# Mutating a nanobody against translation initiation factor IF-1

The nanobody covers a patch of beta strands and adjoining loops on translation initiation factor IF-1 from Roseibacillus persicicus. Small and hydrophobic side chains lie there beside a tyrosine and several charged groups.

Target: MPTEPIVTTATVTEERDERTVYLALRNGKITLGHLAKAGLPLRPQLKPGAEVQVEMTSFDFEKARIVAVLKEAETNS

Starting nanobody: QVQLQESGGGLVQAGGSLRLSCAASGTTLSTYSTGWYRQAPGKEREFVATIFRSGVIMYADSVKGRFTISRDNAKNTVYLQMNSLKPEDTAVYYCAVYRPRRDSPYYPLDYWGQGTQVTVSS

Co-folded model of the target and the binder:
């Protein structure tokens, strides 16, 4: 069967380093979100509370590739 | 040694409310992510809500809009306000804490409380 990536949404819970952040999936599980080189311009938007679109494979649920920012973190009350 | 003490459980009629507390000793809760989990008889333990160290909050879909998690750092306590309770919410509720690890996004829970029983009658 094809190994097409699973596309889903996640929430940034905590920053980690220049290419990675921790993400929470809808079921509460944490996964490591990472940026490919082309995705580095997204990094400033990856603040706790931001919602992102990610790609995951069925073989490696421990890592998710961040492909878009769907909602930035709320900065105003 | 980290110790977690749940309280606030009990018997309540459907539609009622309860507030659970998870008080910690031996550590400062703001340095951990804290979650609530529940286990009904004959079922696996399931996720309810988490408040992350960052302040980000997540809920299971089955409780969104009815349950609210919060943290009071001055009292070193995490709360779960449970409104509009249903018989399906009947379970032992556990609080648990963890920290993210660099080498694994999968997070084992580091410490658990003993649990508090919540029973919702129809």
């Amino acid at each position: 069967m094809p190994t097409e990536p699973i596309v889903t949404t996640a929430t940034v819970t905590e920053e980690r380093d220049e290419r990675t952040v921790y993400l929470a999936l809808r079921n509460g599980k944490i996964t490591l979100g990472h940026l490919a080189k082309a995705g580095l311009p997204l990094r400033p938007q990856l603040k706790p509370g931001a919602e992102v679109q990610v790609e995951m494979t069925s073989f490696d649920f421990e890592k998710a590739r961040i492909v878009a920012v769907l909602k930035e973190a709320e900065t105003n009350s | 040694q980290v110790q977690l003490q749940e309280s606030g459980g009990g018997l309540v009629q459907a539609g009622g409310s309860l507030r659970l507390s998870c008080a910690a000793s031996g550590t400062t809760l703001s340095t951990y992510s804290t979650g609530w989990y529940r286990q009904a008889p004959g079922k696996e333990r399931e996720f309810v809500a988490t408040i992350f160290r960052s302040g980000v909050i997540m809920y299971a879909d089955s409780v969104k809009g009815r349950f609210t998690i919060s943290r009071d750092n001055a009292k070193n306590t995490v709360y779960l306000q449970m409104n509009s309770l249903k018989p399906e919410d009947t379970a032992v509720y556990y609080c648990a804490v963890y920290r993210p690890r660099r080498d694994s996004p999968y997070y084992p829970l580091d410490y658990w409380g003993q649990g508090t029983q919540v029973t919702v009658s129809s």

Every structure and every change in binding here is a computer prediction, with nothing measured. Nanobody numbering simply counts along the chain. Each step mutates the parent sequence, the best design so far, and is compared with it.

Step 1. F52I+S54A+Y106N changes two CDR2 contacts. F52 rests on target T13, A24 and I30, while S54 hydrogen-bonds to the T13 backbone and touches P48. Y106, in CDR3, has no steady partner. The variant is far inferior by the score, with no reliable pose. Losing both a flat ring and a hydroxyl may undermine CDR2's hold.

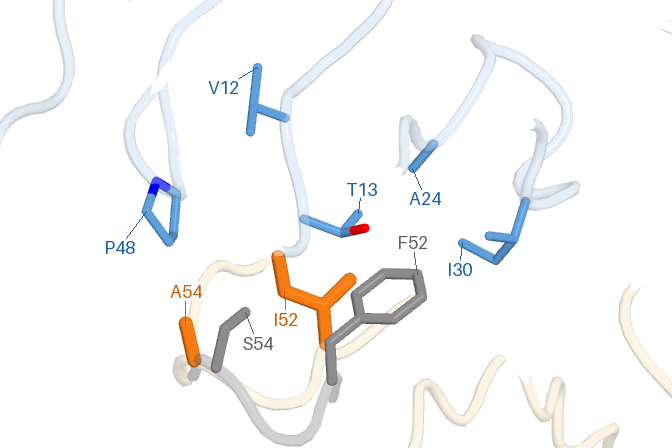
F52I and S54A near target T13, A24, I30 and P48, with old side chains gray, new ones orange and target residues blue. Throughout, dashed lines are the polar contacts of just the one model drawn; some don't hold up in repeat predictions, and the text doesn't count them.

Step 2. F52L+Y59W+Y107F replaces the same phenylalanine and two tyrosines that lack steady contacts. It is computed to be highly unfavorable, and its placement is uncertain. Leucine is hydrophobic but may not cover the patch as a ring does.

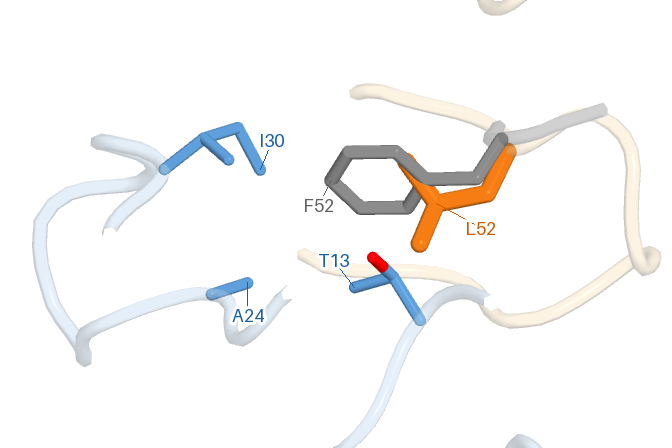
F52L laid onto the parent's pose, with target T13, A24 and I30.

Step 3. F52M+M58Y+R102Y alters F52, the CDR2 methionine against target A24, and a CDR3 arginine whose backbone hydrogen-bonds to target R16 despite their like charges. Affinity is expected to fall sharply. No dependable pose emerges, so any benefit from easing that repulsion is hidden.

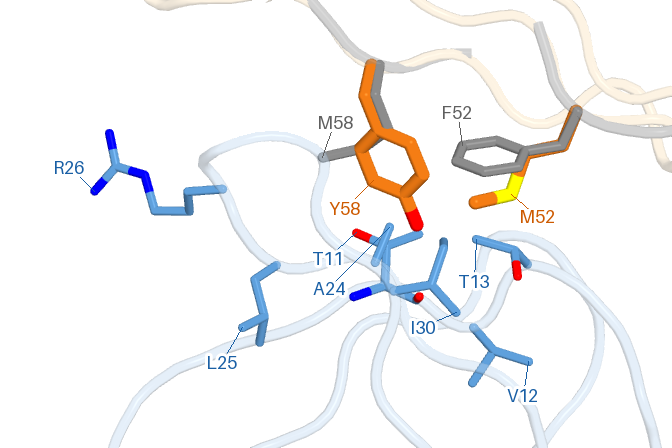
M58Y and F52M on the parent's pose, near target A24, R26 and I30.

Step 4. F52I+S54L+P100I changes F52 and S54 along with a CDR3 proline lying against target Y22. By the score it is much inferior, and the model cannot place it confidently. The missing ring is a recurring suspect, though always in company.

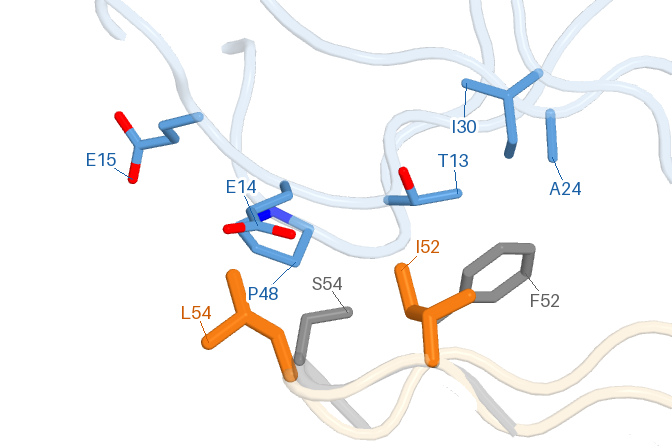
F52I and S54L on the parent's pose, near target T13, I30 and P48.

Step 5. F52Y+M58T+Y106T involves the ring on target T13, A24 and I30, the methionine on A24, and the unengaged Y106. Predicted affinity is about unchanged, and the parent stays. Y52 keeps the packing and adds a hydrogen bond to the target's G28 backbone, suggesting that an aromatic ring suits this spot. T58 only grazes the target, while T106 hydrogen-bonds to target E62.

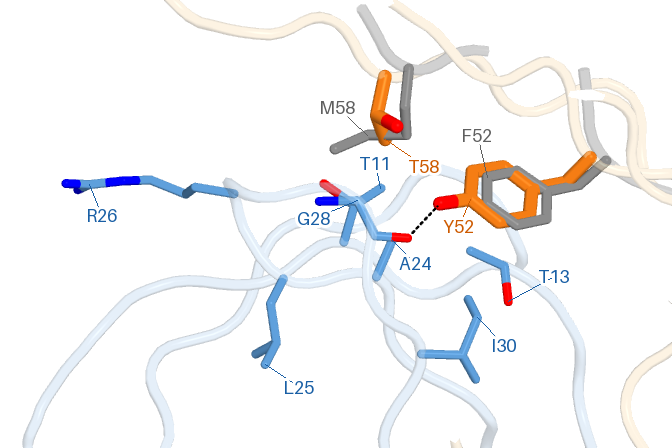
F52Y and M58T with target T13, A24, G28 and I30.

Step 6. M58T+Y98S+Y107G shortens the methionine on target A24 and removes two CDR3 rings: Y98 brushes target I30, and Y107 has no steady contact. This is computed to be favorable and becomes the parent sequence. The new side chains contribute little contact, but the pose shifts. P105 replaces P100 against target Y22, and Y106 hydrogen-bonds to target T13 and E14. Less bulk may let CDR3 settle differently.

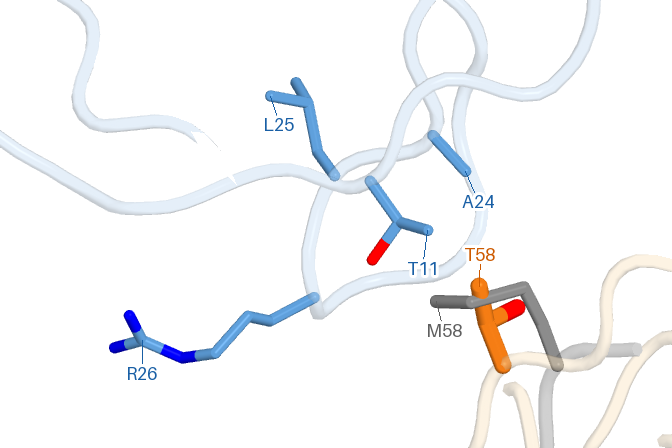
M58T with target T11, A24, L25 and R26.

Step 7. F52M+P105K+Y106L changes the CDR2 ring, the proline now on target E14 and Y22, and the tyrosine bonded to T13 and E14. A large loss of affinity is expected, and no convincing pose is found. Leucine cannot make those hydrogen bonds, but the other two mutations could matter as much.

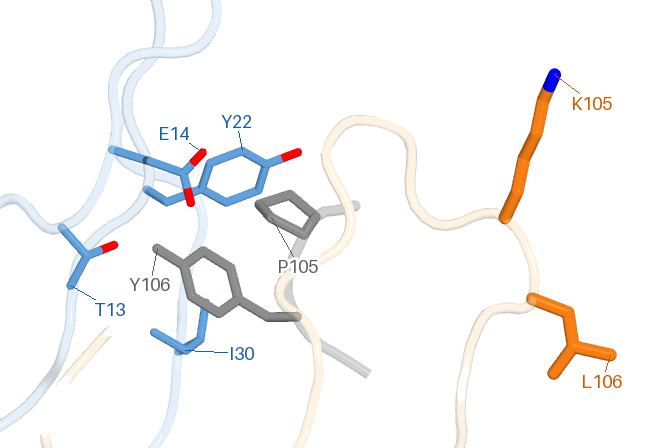
Y106L and P105K on the parent's pose, with target T13, E14, Y22 and I30.

Step 8. F52Y+V56P+Y59I stays within CDR2. Beside F52, V56 touches target T13 and P48, and Y59 skims target R26. The result is far inferior by the score, without a trustworthy pose. Since Y52 is tolerated in step 5, suspicion falls more on its companions, particularly a proline that could distort the backbone.

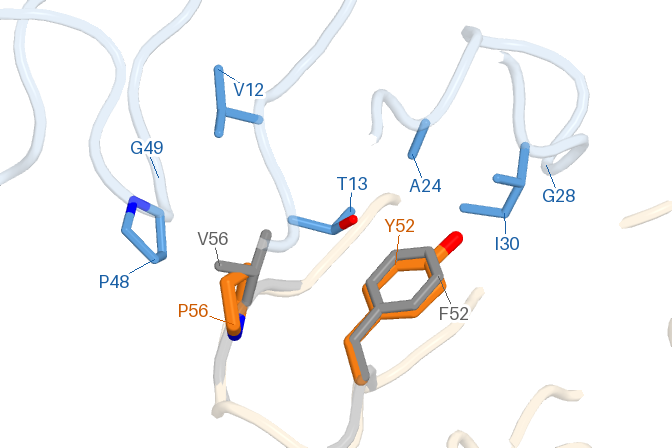
F52Y and V56P on the parent's pose, near target T13, A24, I30 and P48.

Step 9. T58M+P108D+D110Y restores methionine where threonine grazes target T11 and A24, and changes two CDR3 residues without steady contacts. The combination is computed to be unfavorable. M58 packs against target A24 and R26, but the pose moves and Y106 loses its hydrogen bonds and its contact with target Y22. The extra CDR2 packing may come at CDR3's expense.

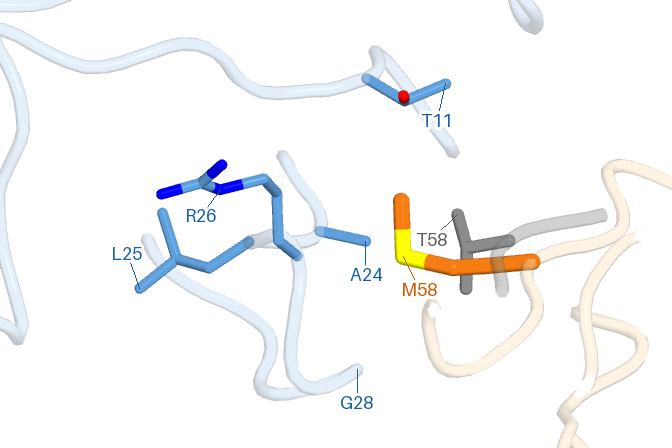
T58M with target T11, A24, R26 and G28.

Step 10. V56L+T58M+Y106L enlarges the valine on target T13 and P48, lengthens T58 near A24, and replaces the hydrogen-bonding Y106. It is expected to reduce affinity greatly. With the pose unresolved, crowding in CDR2 and the loss of the tyrosine are both plausible causes.

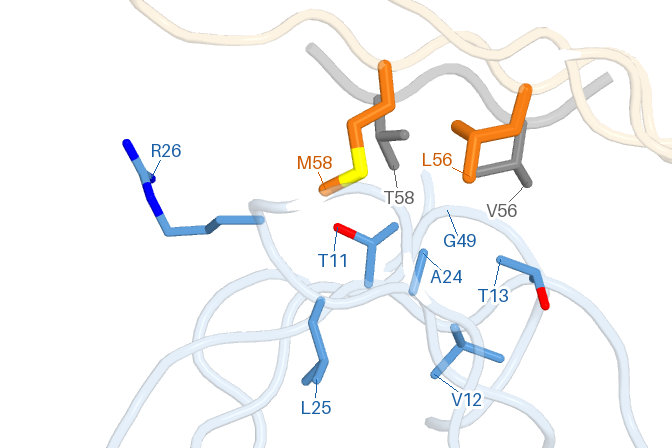
V56L and T58M on the parent's pose, near target T13, A24 and R26.

Step 11. G107W+P108E+L109Y rewrites three consecutive CDR3 residues, none in steady contact with the target. The variant is superior by the score and is carried forward. W107 lies against target Y22 and I30, and P100 gains E14 and Y22, while Y106 gives up its bonds to T13 and E14. E108 and Y109 have no steady partners, so the broad indole on a hydrophobic patch is the likeliest explanation, though it is not tested alone.

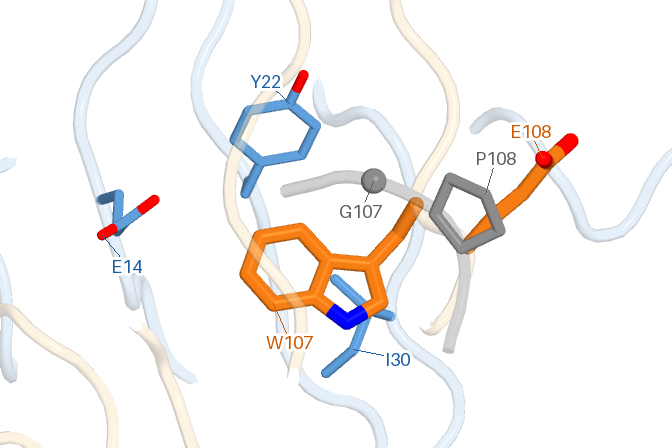
G107W and P108E with target E14, Y22 and I30, the old binder laid onto the new pose.

Step 12. S54K+S104D+Y106H replaces the serine bonded to the target's T13 backbone, a serine skimming Y22, and the tyrosine now resting on E62. The change is computed to be strongly unfavorable. K54 touches target E14 and P48 but forms neither the old hydrogen bond nor a salt bridge. D104 and H106 make no steady contact, and target Y22 loses both W107 and its hydrogen bond with P105's backbone. Both loops appear to lose grip.

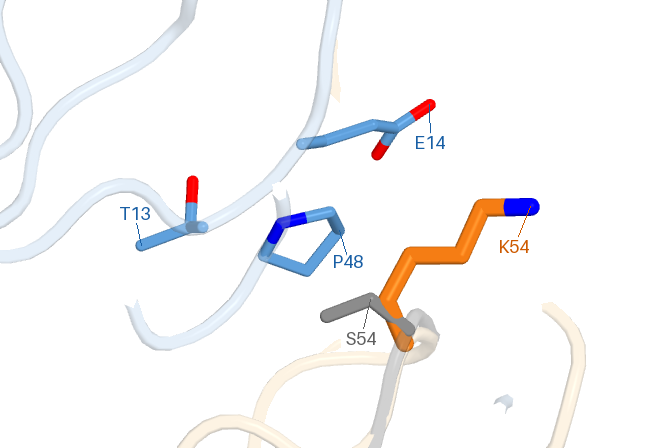
S54K with target T13, E14 and P48.

Step 13. T34V+R101S+D110Y changes one CDR1 residue and two charged CDR3 residues, all without steady target contacts. It is expected to enhance affinity and becomes the parent sequence. The replacements make no steady contacts either, so the contacts do not explain the gain.

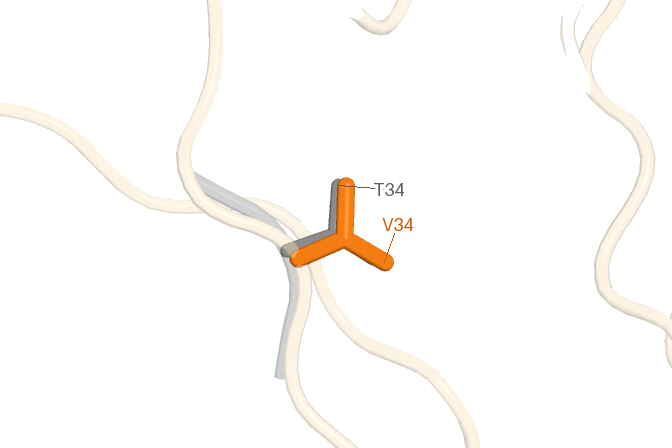
T34V, with no target residue close enough to draw.

Step 14. V56M+T58S+Y106D alters the valine on target P48, the threonine grazing A24, and the tyrosine now against L32, E62 and K63. The score rates it far inferior, and no reliable pose forms. Aspartate would remove the ring and put a negative charge near target E62, which may contribute.

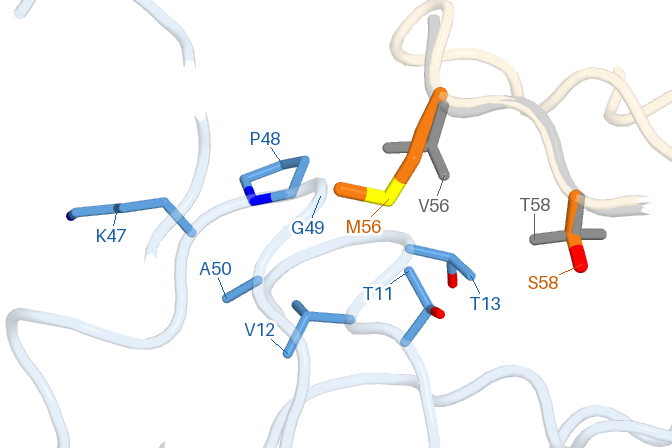
V56M and T58S on the parent's pose, near target T11, T13 and P48.

Step 15. F52L+P105Y+W107I replaces both rings touching target I30, plus the proline that packs against L32 and hydrogen-bonds through its backbone to Y22. Affinity is expected to drop steeply, and the placement is uncertain. Smaller aliphatic side chains probably cover this surface poorly, and losing proline may loosen the loop.

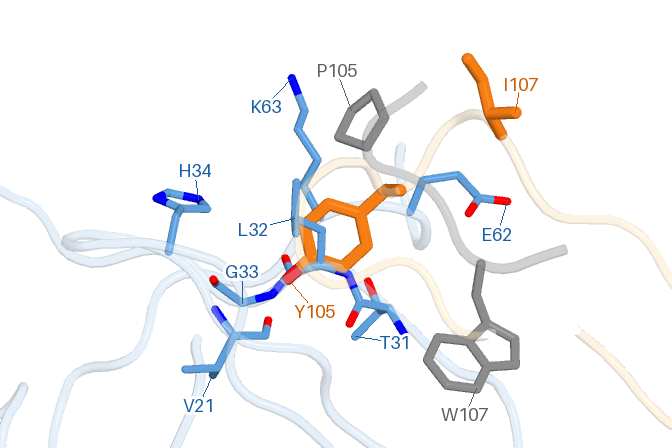
P105Y and W107I on the parent's pose, near target L32, E62 and K63.

Step 16. W107Y+E108G+Y109L changes the tryptophan on target Y22 and I30, a glutamate without steady contacts, and a tyrosine brushing target G28 and I30. It is computed to be unfavorable. Y107 keeps both packing partners and even adds a hydrogen bond to target E14, while L109 has no steady contact. The smaller ring or a more flexible glycine may outweigh that bond.

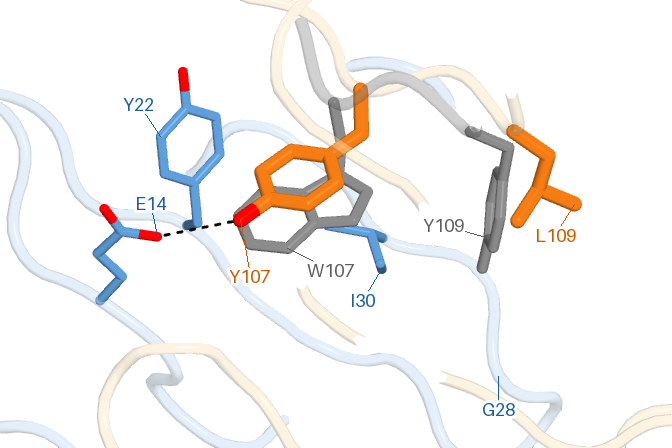
W107Y and Y109L with target E14, Y22, G28 and I30.

Step 17. V56Y+P105S+Y109L replaces the valine on target P48, the proline at Y22 and L32, and the lightly touching Y109. The variant is much inferior by the score and has no dependable pose. Tyrosine may be too bulky at 56, or serine too flexible at 105.

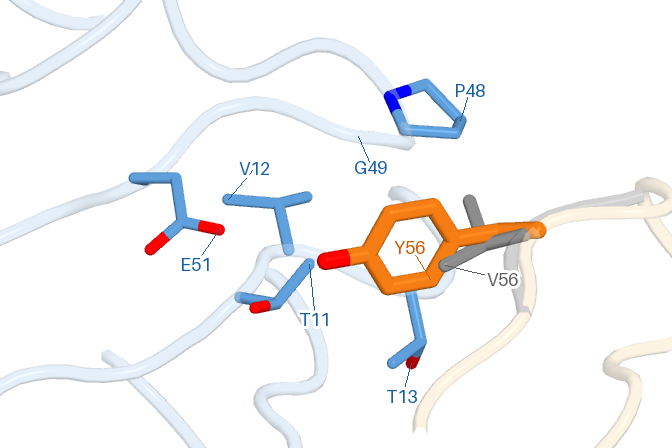
V56Y on the parent's pose, near target T13, P48 and G49.

The best design comes from step 13 and combines the mutations of steps 6, 11 and 13. It is far superior to the start by the score, with a moderately confident predicted interface.

Final nanobody: QVQLQESGGGLVQAGGSLRLSCAASGTTLSTYSVGWYRQAPGKEREFVATIFRSGVITYADSVKGRFTISRDNAKNTVYLQMNSLKPEDTAVYYCAVSRPSRDSPYWEYYYWGQGTQVTVSS

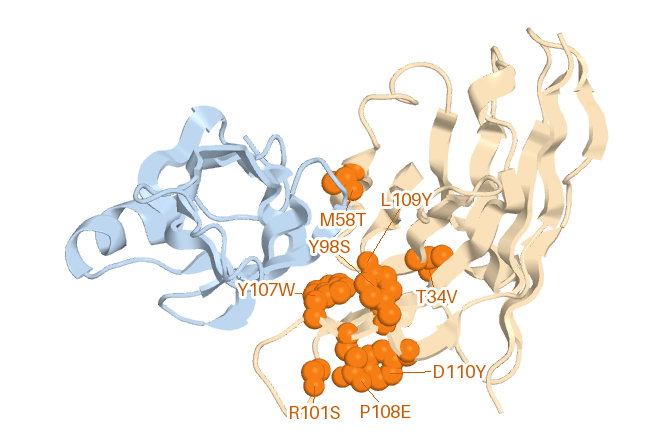
The final complex, with the target pale blue, the nanobody pale orange and side chains that differ from the start as orange spheres.

For this target, the predictions favor two aromatic side chains around its I30: phenylalanine at binder position 52, also covering target T13 and A24, and tryptophan at 107, also covering Y22. In CDR2 they favor S54 for its hydrogen bond to the target's T13 backbone, a compact V56 against P48, and a short threonine at 58. Binder R53, in a salt bridge with target E14, and framework F47, against N27 and G28, persist but are never varied. In CDR3, the favored design places prolines 100 and 105 at target Y22, and Y106 against L32, E62 and K63.

The predictions argue against aliphatic residues at binder position 52 and against replacing S54, V56, P105 or an engaged Y106. Because every step changes three residues, these preferences remain inferences. An added hydrogen bond does not by itself raise predicted affinity, and residues outside the contact surface deserve attention too.